Target, a bacterial dodecin domain-containing protein: MTIARVTEISATSPDSFDDAAKQGIERASKTLRGIKSAWIKDQNVMVEDGKITEFKVNLSVTFVLDD

Starting nanobody, numbered sequentially along its chain: DVQLVESGGGLVQAGGSLRVSCAASGRTSSILTMGWFRQAPGKEREFVAAIKWSDGSTYYADSVKGRFTISRDSAKNTVYLQMNSLKPEDTAVYYCAAAKFSHSGGQFPEDEFDYWGQGTQVTVSS

Folding the sequences together gives this model.
Amino acid sequence: MTIARVTEISATSPDSFDDAAKQGIERASKTLRGIKSAWIKDQNVMVEDGKITEFKVNLSVTFVLDD
Amino acid sequence: DVQLVESGGGLVQAGGSLRVSCAASGRTSSILTMGWFRQAPGKEREFVAAIKWSDGSTYYADSVKGRFTISRDSAKNTVYLQMNSLKPEDTAVYYCAAAKFSHSGGQFPEDEFDYWGQGTQVTVSS
Repeated sequence: MTIARVTEISATSPDSFDDAAKQGIERASKTLRGIKSAWIKDQNVMVEDGKITEFKVNLSVTFVLDD
Repeated sequence: DVQLVESGGGLVQAGGSLRVSCAASGRTSSILTMGWFRQAPGKEREFVAAIKWSDGSTYYADSVKGRFTISRDSAKNTVYLQMNSLKPEDTAVYYCAAAKFSHSGGQFPEDEFDYWGQGTQVTVSS
């Protein structure tokens, strides 16, 4: 990596943590070029009536700056 | 499925104040950010204000800083936009928007938002 930077994102999904992460990275890629990796900082679920209703991920996204 | 309904628009004299509201229903636990955009006749829709659900942080477009205040009532899943010192340039349809995404930065492009209300008209007469 020539220059790497890190930014944080969050995303939710009704289906899974995997889907939340996929959608989060997809959304971030619209404004961030050169995304190389993401560290999953934490995972949370929302619960109603004893059932999980949302999956939330917080990601630390590493990207590389172009010229 | 999140539904957003705006209310509170209307006609107001320049220098006056108006508060618009946005009530969210449906899968509201999915929301990480809510905000307001506006579209004046013949112009592109532009960002006005946002509030992040996690910590209550607020963000404003430069053109409205010091005059507009975004706030929320999490018990009712409602956000408000208090608009003070209104100018004719503030005339627009105001849209509420919500996102299943949050970024640590202070930029809010409209394509980051998943859900949109139908808009409420605010008209500021000179």

All structures and changes in binding described here are computed, not measured.

## Trial 1: E112L

Glu112, in the binder's CDR3, lies against the target's helix residue Arg27 and hydrogen-bonds to it through its own backbone. With leucine here, the modelled interaction gets stronger, and E112L becomes the reference.

Leu112 keeps both interactions and also reaches the target's Thr31. Nearby, the binder's Pro109 meets Thr31 and its Asp111 forms a salt bridge with the target's Lys30. A nonpolar side chain probably sits better along the arginine's carbon chain, helping the loop settle against the helix.

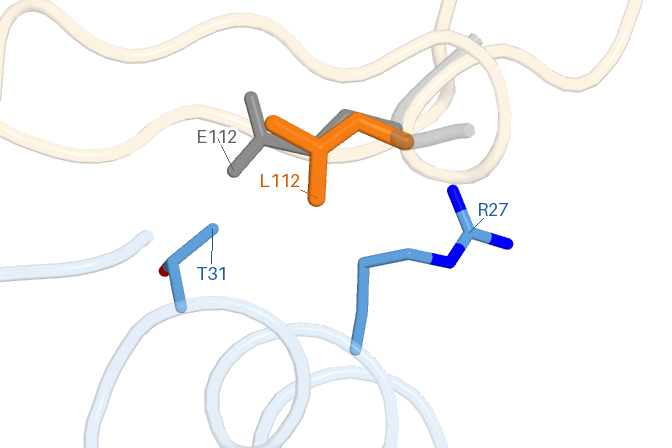
E112L beside the target's Arg27 and Thr31, with the old side chain gray, the new one orange and target residues blue. In every panel, a dashed line is a polar contact in that particular model; only those that persist from model to model count as bonds in the text.

## Trial 2: S29Y + F113A

The binder's Ser29, in CDR1, contacts the target's Met46, while Phe113 in CDR3 only grazes the target's Arg27. The double mutant is predicted to bind more weakly and is set aside.

Tyr29 spreads across the target's Met46, Thr53 and Glu54, and the binder's His103 gains contact with Thr7 and Ile9. However, Ala113 has no lasting target contact and Asp111 loses hold of the target's Lys30. Phe113 may support the shape of CDR3, though either mutation could be responsible.

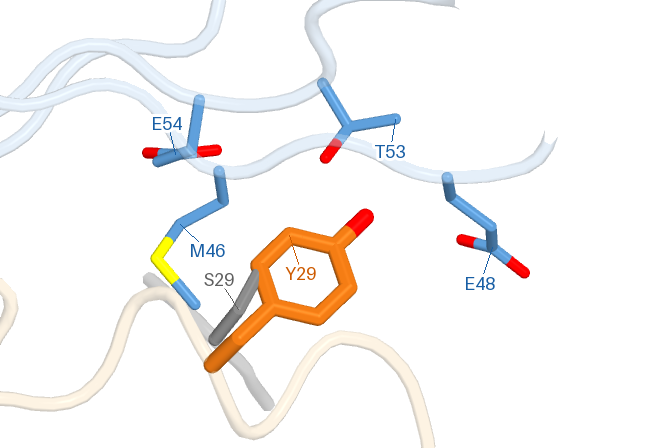
S29Y with the target's Met46, Glu48, Thr53 and Glu54.

## Trial 3: F101V

Phe101 in CDR3 sits between the target's strand residue Ile9 and its helix residues Gly24, Arg27 and Ala28. Valine sharply reduces predicted binding, so the reference keeps phenylalanine.

The model can no longer place the binder reliably. Valine is hydrophobic but short, and probably cannot fill the space that the small Gly24 and Ala28 leave for a ring.

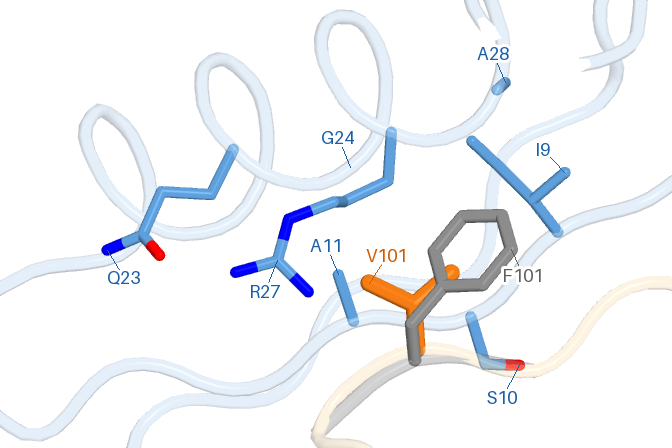
F101V among the target's Ile9, Gly24, Arg27 and Ala28.

## Trial 4: S30G + D114E

In CDR1, Ser30 touches the target's Glu54 and makes a backbone hydrogen bond to Thr12. In CDR3, Asp114 forms a salt bridge with the target's Arg27. Together, the mutations weaken the modelled interaction, and neither is kept.

Gly30 retains the backbone bond but loses Glu54, and the binder's Ser29 leaves Met46. Glu114 preserves the salt bridge, and the binder's Lys100 gains one with Glu54. A looser CDR1 could explain the decline, but the longer acid at 114 may also contribute.

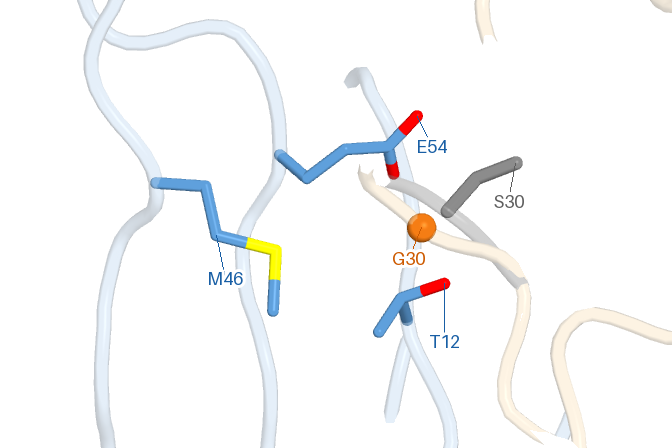
S30G near the target's Thr12, Met46 and Glu54.

## Trial 5: F101T

Threonine replaces the binder's Phe101, the ring lodged among the target's Ile9, Gly24, Arg27 and Ala28. This design is predicted to bind far more weakly and is dropped.

No dependable binding arrangement emerges. Threonine is about as short as valine and brings a hydroxyl to a largely nonpolar site, so it likely leaves the same gap.

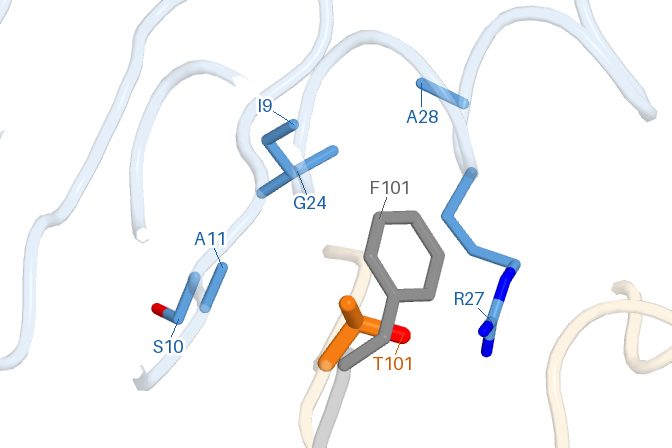
F101T with the target's Ile9, Gly24, Arg27 and Ala28.

## Trial 6: F101G

This mutation removes the side chain with which the binder's Phe101 spans the target's strand and helix. Predicted binding is greatly reduced, and the reference stands.

The position of the binder is again uncertain. Glycine offers nothing to bury, and its flexibility may unsettle the neighbouring binder residues 100 and 102, whose backbones pair with the target's strand.

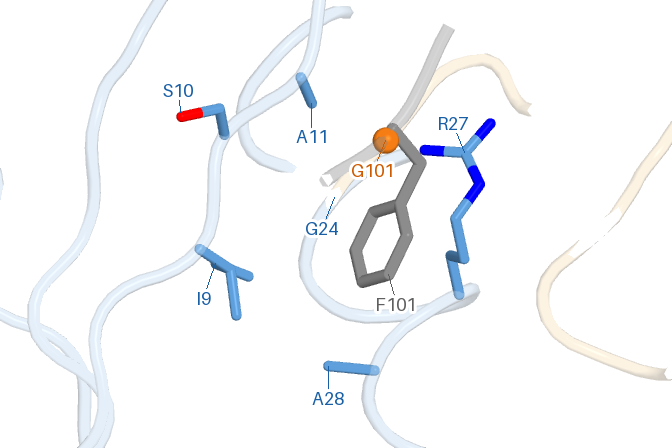
F101G and the target's Ile9, Ala11, Gly24, Arg27 and Ala28.

## Trial 7: D111I

The binder's Asp111 rests against the target's Lys30 and pairs with its charge. Isoleucine leaves predicted binding essentially unchanged and is not adopted.

Ile111 still touches the lysine without the salt bridge, and the binder's Ser104 adds a hydrogen bond to the backbone of the target's Glu8. The charge pair seems dispensable, perhaps because nonpolar contact with the lysine's long chain compensates.

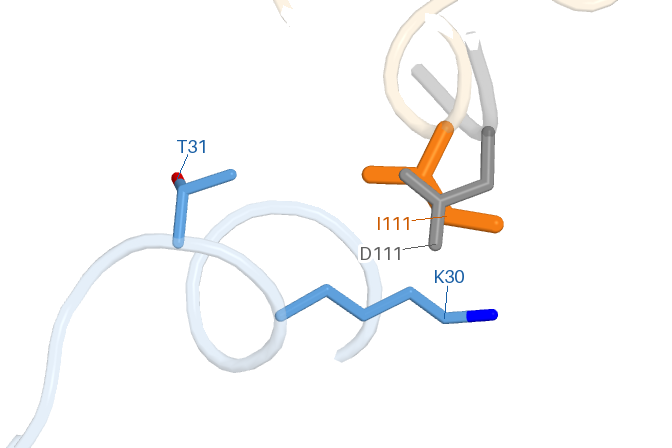
D111I next to the target's Lys30 and Thr31.

## Trial 8: K100R

Lys100 in CDR3 pairs backbone to backbone with the target's Thr12. The arginine variant is predicted to bind more tightly, making E112L + K100R the reference.

Arg100 keeps that pairing and adds a hydrogen bond to the Thr12 backbone, while the binder's Ser104 gains one to the backbone of Glu8. The charge is the same, so the benefit plausibly comes from arginine's greater reach and its several hydrogen-bond donors.

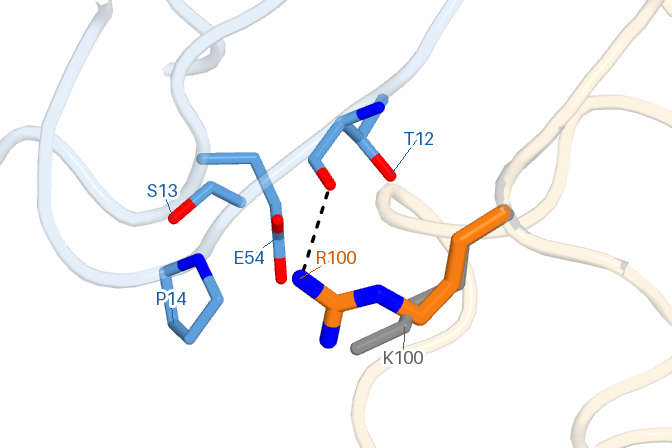
K100R alongside the target's Thr12, Ser13, Pro14 and Glu54.

## Trial 9: R100Y + D111E

The binder's Arg100 holds the target's Thr12 through both its backbone and its side chain, and Asp111 is salt-bridged to the target's Lys30. The modelled interaction gets much weaker with these mutations, and both are discarded.

Tyr100 retains only the backbone pairing, and Glu111 touches Lys30 without a salt bridge. Since isoleucine gives up that bridge at no evident cost, losing arginine is the likelier cause, although this trial does not isolate it.

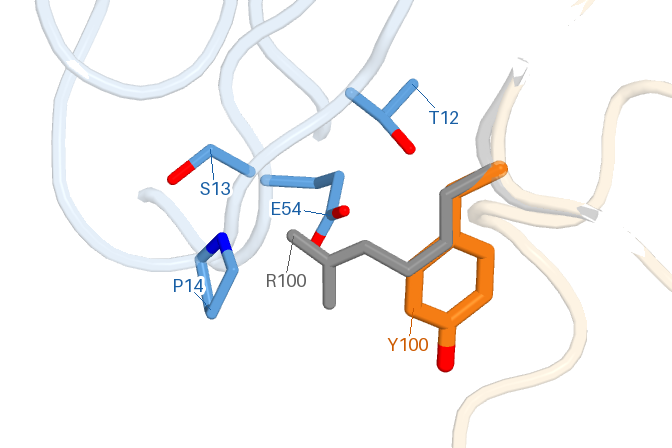
R100Y near the target's Thr12, Ser13, Pro14 and Glu54.

## Trial 10: S30D

The binder's Ser30 lies against the target's Glu54, with its backbone bonded to Thr12. Aspartate brings a large drop in predicted binding, so serine stays.

The backbone bond survives, but Asp30 puts a negative charge close to Glu54, and repulsion is the likely problem. The binder's Arg100 also ends up near the like-charged target Arg27, and Ser104 loses its added bond to Glu8, suggesting that the disturbance spreads to CDR3.

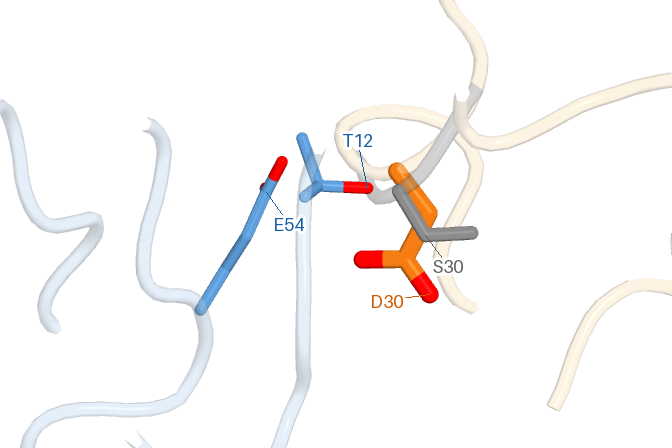
S30D with the target's Thr12 and Glu54.

## Trial 11: L112E

In the reference, the binder's Leu112 lies along the target's Arg27 and bonds to it through the backbone. Restoring the original glutamate reduces predicted binding, and leucine is retained.

Glu112 makes the same contacts, but the binder's Asp111 fits less closely against the target's Lys30. This agrees with the first trial: position 112 appears to gain more from nonpolar surface than from a charge opposite to the arginine's.

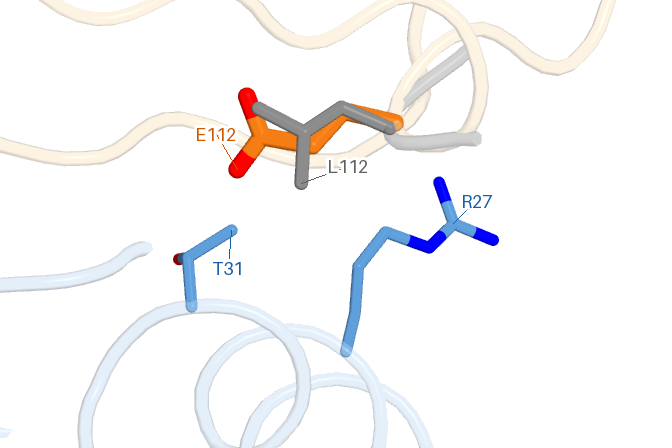
L112E beside the target's Arg27 and Thr31.

## Trial 12: S104H

Ser104 in CDR3 bonds to the backbone of the target's Glu8 through both its main chain and its hydroxyl. With histidine, predicted binding is about the same, and the reference does not change.

His104 trades those bonds for simple contact with Glu8, while the binder's Leu112 reaches the target's Lys30. Hydrogen bonds at this end of the strand pairing seem replaceable.

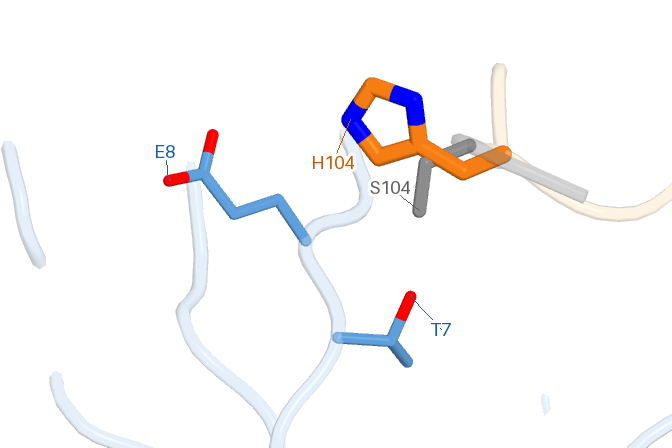
S104H by the target's Thr7 and Glu8.

## Trial 13: S29A + S104D

The binder's Ser29 touches the target's Met46, and Ser104 is hydrogen-bonded to the backbone of Glu8. Predicted binding improves, and both mutations join E112L + K100R in the reference.

Ala29 stays against Met46, a reasonable partner for a methyl group, while Asp104 only brushes the target's Thr7 and Glu8. On the target's helix, Thr31 gains contact with the binder's Gln107, and Lys30 with Leu112. CDR3 may be shifting toward the helix, but neither mutation can be credited alone.

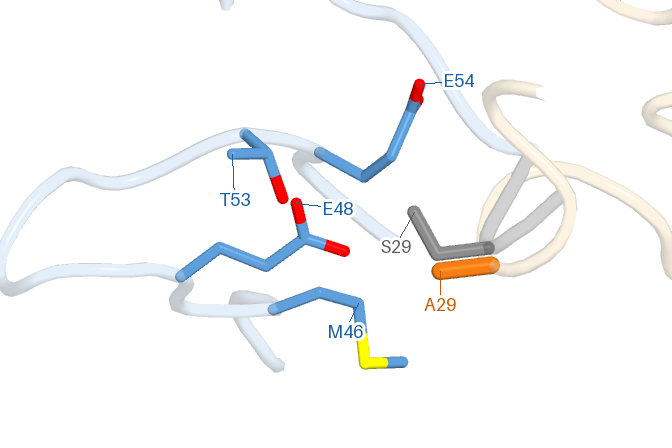
S29A with the target's Met46, Glu48, Thr53 and Glu54.

## Trial 14: F101M

Methionine, long and nonpolar, replaces the binder's Phe101 among the target's Ile9, Gly24, Arg27 and Ala28. The result is predicted to bind much more weakly and is not carried forward.

Met101 reaches all of these except Gly24. The binder's His103 and Asp104 draw closer to the strand, but Gln107 and Leu112 lose their snug contacts with the helix. Taken with valine, threonine and glycine, this suggests that the site needs the breadth and rigidity of a ring as well as hydrophobicity.

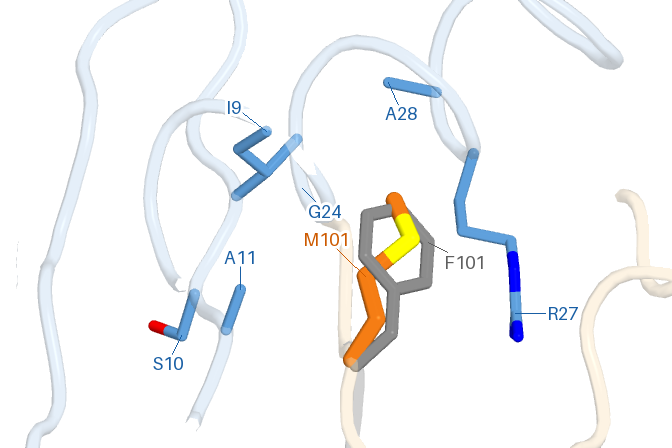
F101M amid the target's Ile9, Gly24, Arg27 and Ala28.

## Trial 15: A99S

Ala99 in CDR3 has no consistent contact with the target. Serine makes no clear difference to the modelled interaction, so alanine remains.

Ser99 hydrogen-bonds to the target's Arg27, and the binder's Arg100 gains a bond to Thr12 and contact with Pro14. These additions may only repay the cost of taking polar groups out of water.

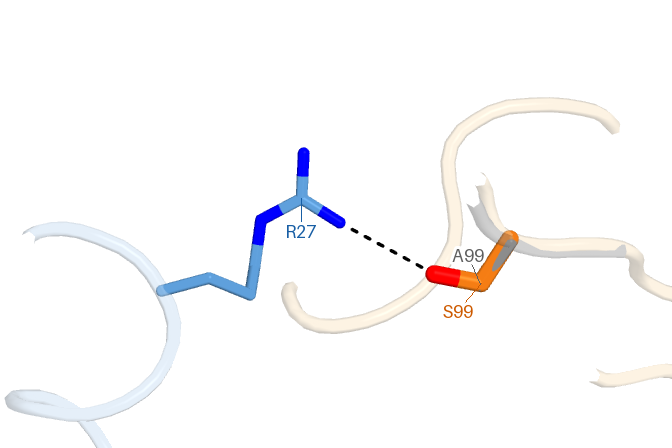
A99S and the target's Arg27.

## Trial 16: D104T

The binder's Asp104 makes only glancing contact with the target's Thr7 and Glu8. On changing it to threonine, the modelled interaction gets weaker, and the reference keeps aspartate.

Thr104 gains a hydrogen bond to Thr7, so the contacts do not explain the loss. Aspartate may favor a loop shape that the branched threonine disturbs.

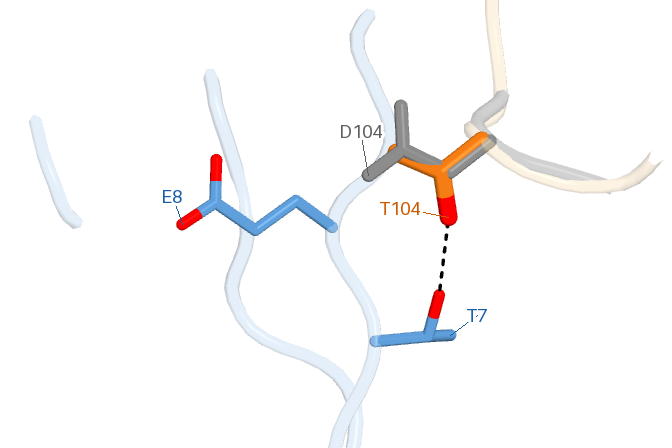
D104T near the target's Thr7 and Glu8.

## Trial 17: S30N + H103I

The binder's Ser30 contacts the target's Thr12 and Glu54, while His103 in CDR3 lightly touches Glu8, Ile9 and Thr31. Predicted binding is reduced for the pair, which is left behind.

Asn30 keeps serine's contacts, and Ile103 nestles against the target's Thr7, Ile9 and Leu32. The binder's Asp104 and Gln107 gain backbone hydrogen bonds, but Gln107 and Pro109 no longer rest against the target's Thr31, and Ala29 leaves Met46. Those losses may outweigh the gains, though the two mutations' effects cannot be separated.

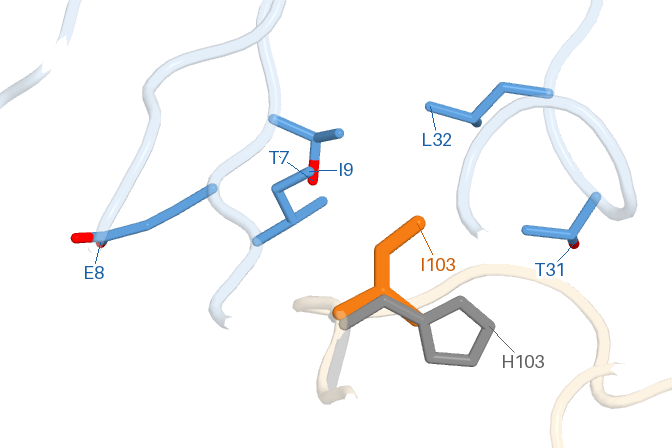
H103I with the target's Thr7, Glu8, Ile9, Thr31 and Leu32.

## Trial 18: R27H + L32H

In CDR1, the binder's Arg27 forms a salt bridge with the target's Glu54 and a hydrogen bond to the Thr53 backbone. The binder's Leu32 covers the target's Ser10, Ala11, Thr12 and Lys56. With histidine at both positions, predicted binding falls steeply, and the reference is retained.

The model finds no trustworthy placement for this binder. Histidine is shorter than arginine and mostly uncharged, and it is more polar than leucine, so either mutation could undermine CDR1.

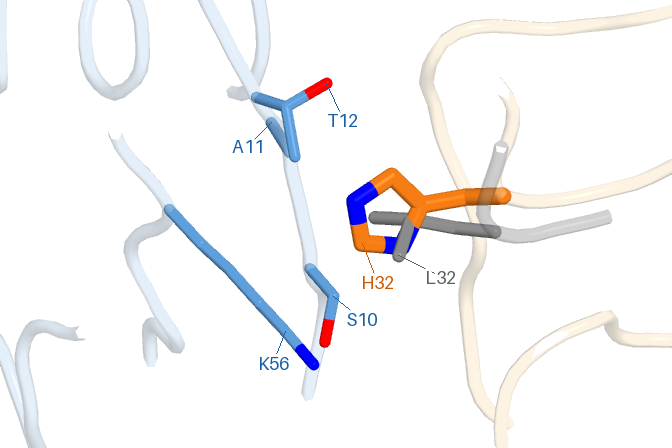
L32H over the target's Ser10, Ala11, Thr12 and Lys56.

## The design and its target

The best design carries S29A + K100R + S104D + E112L. It is predicted to bind far more tightly than the starting nanobody, with a confidently modelled interface.

Final sequence: DVQLVESGGGLVQAGGSLRVSCAASGRTASILTMGWFRQAPGKEREFVAAIKWSDGSTYYADSVKGRFTISRDSAKNTVYLQMNSLKPEDTAVYYCAAARFSHDGGQFPEDLFDYWGQGTQVTVSS

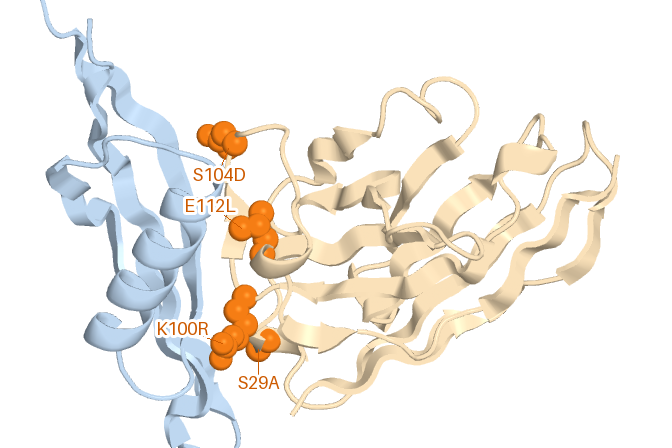
The final complex, with the target pale blue, the binder pale orange and the side chains that differ from the start as orange spheres.

The predictions favor a CDR3 that pairs its backbone with the target's Ser10 and Thr12 and sets phenylalanine at binder position 101 between the target's Ile9 and helix. Arginine is preferred at 100, beside the target's Thr12, and leucine at 112, along the target's Arg27 and Lys30. Asp114 supplies a salt bridge to that same arginine, though its value is not tested alone. Binder position 111 accepts aspartate or isoleucine, and 99 accepts alanine or serine. At 104, aspartate does better than threonine despite little direct contact.

In CDR1, the favored arrangement has Arg27 paired with the target's Glu54, Leu32 over the strands, a small neutral serine at 30 and alanine at 29 against the target's Met46. Apart from serine, these choices rest on their contacts and on combined mutations.

The predictions argue most strongly against smaller or flexible replacements for the binder's Phe101 and against an acid at binder position 30, next to the target's Glu54. Extra contacts alone are a poor guide, especially when they come at the expense of CDR3's fit against the target's helix.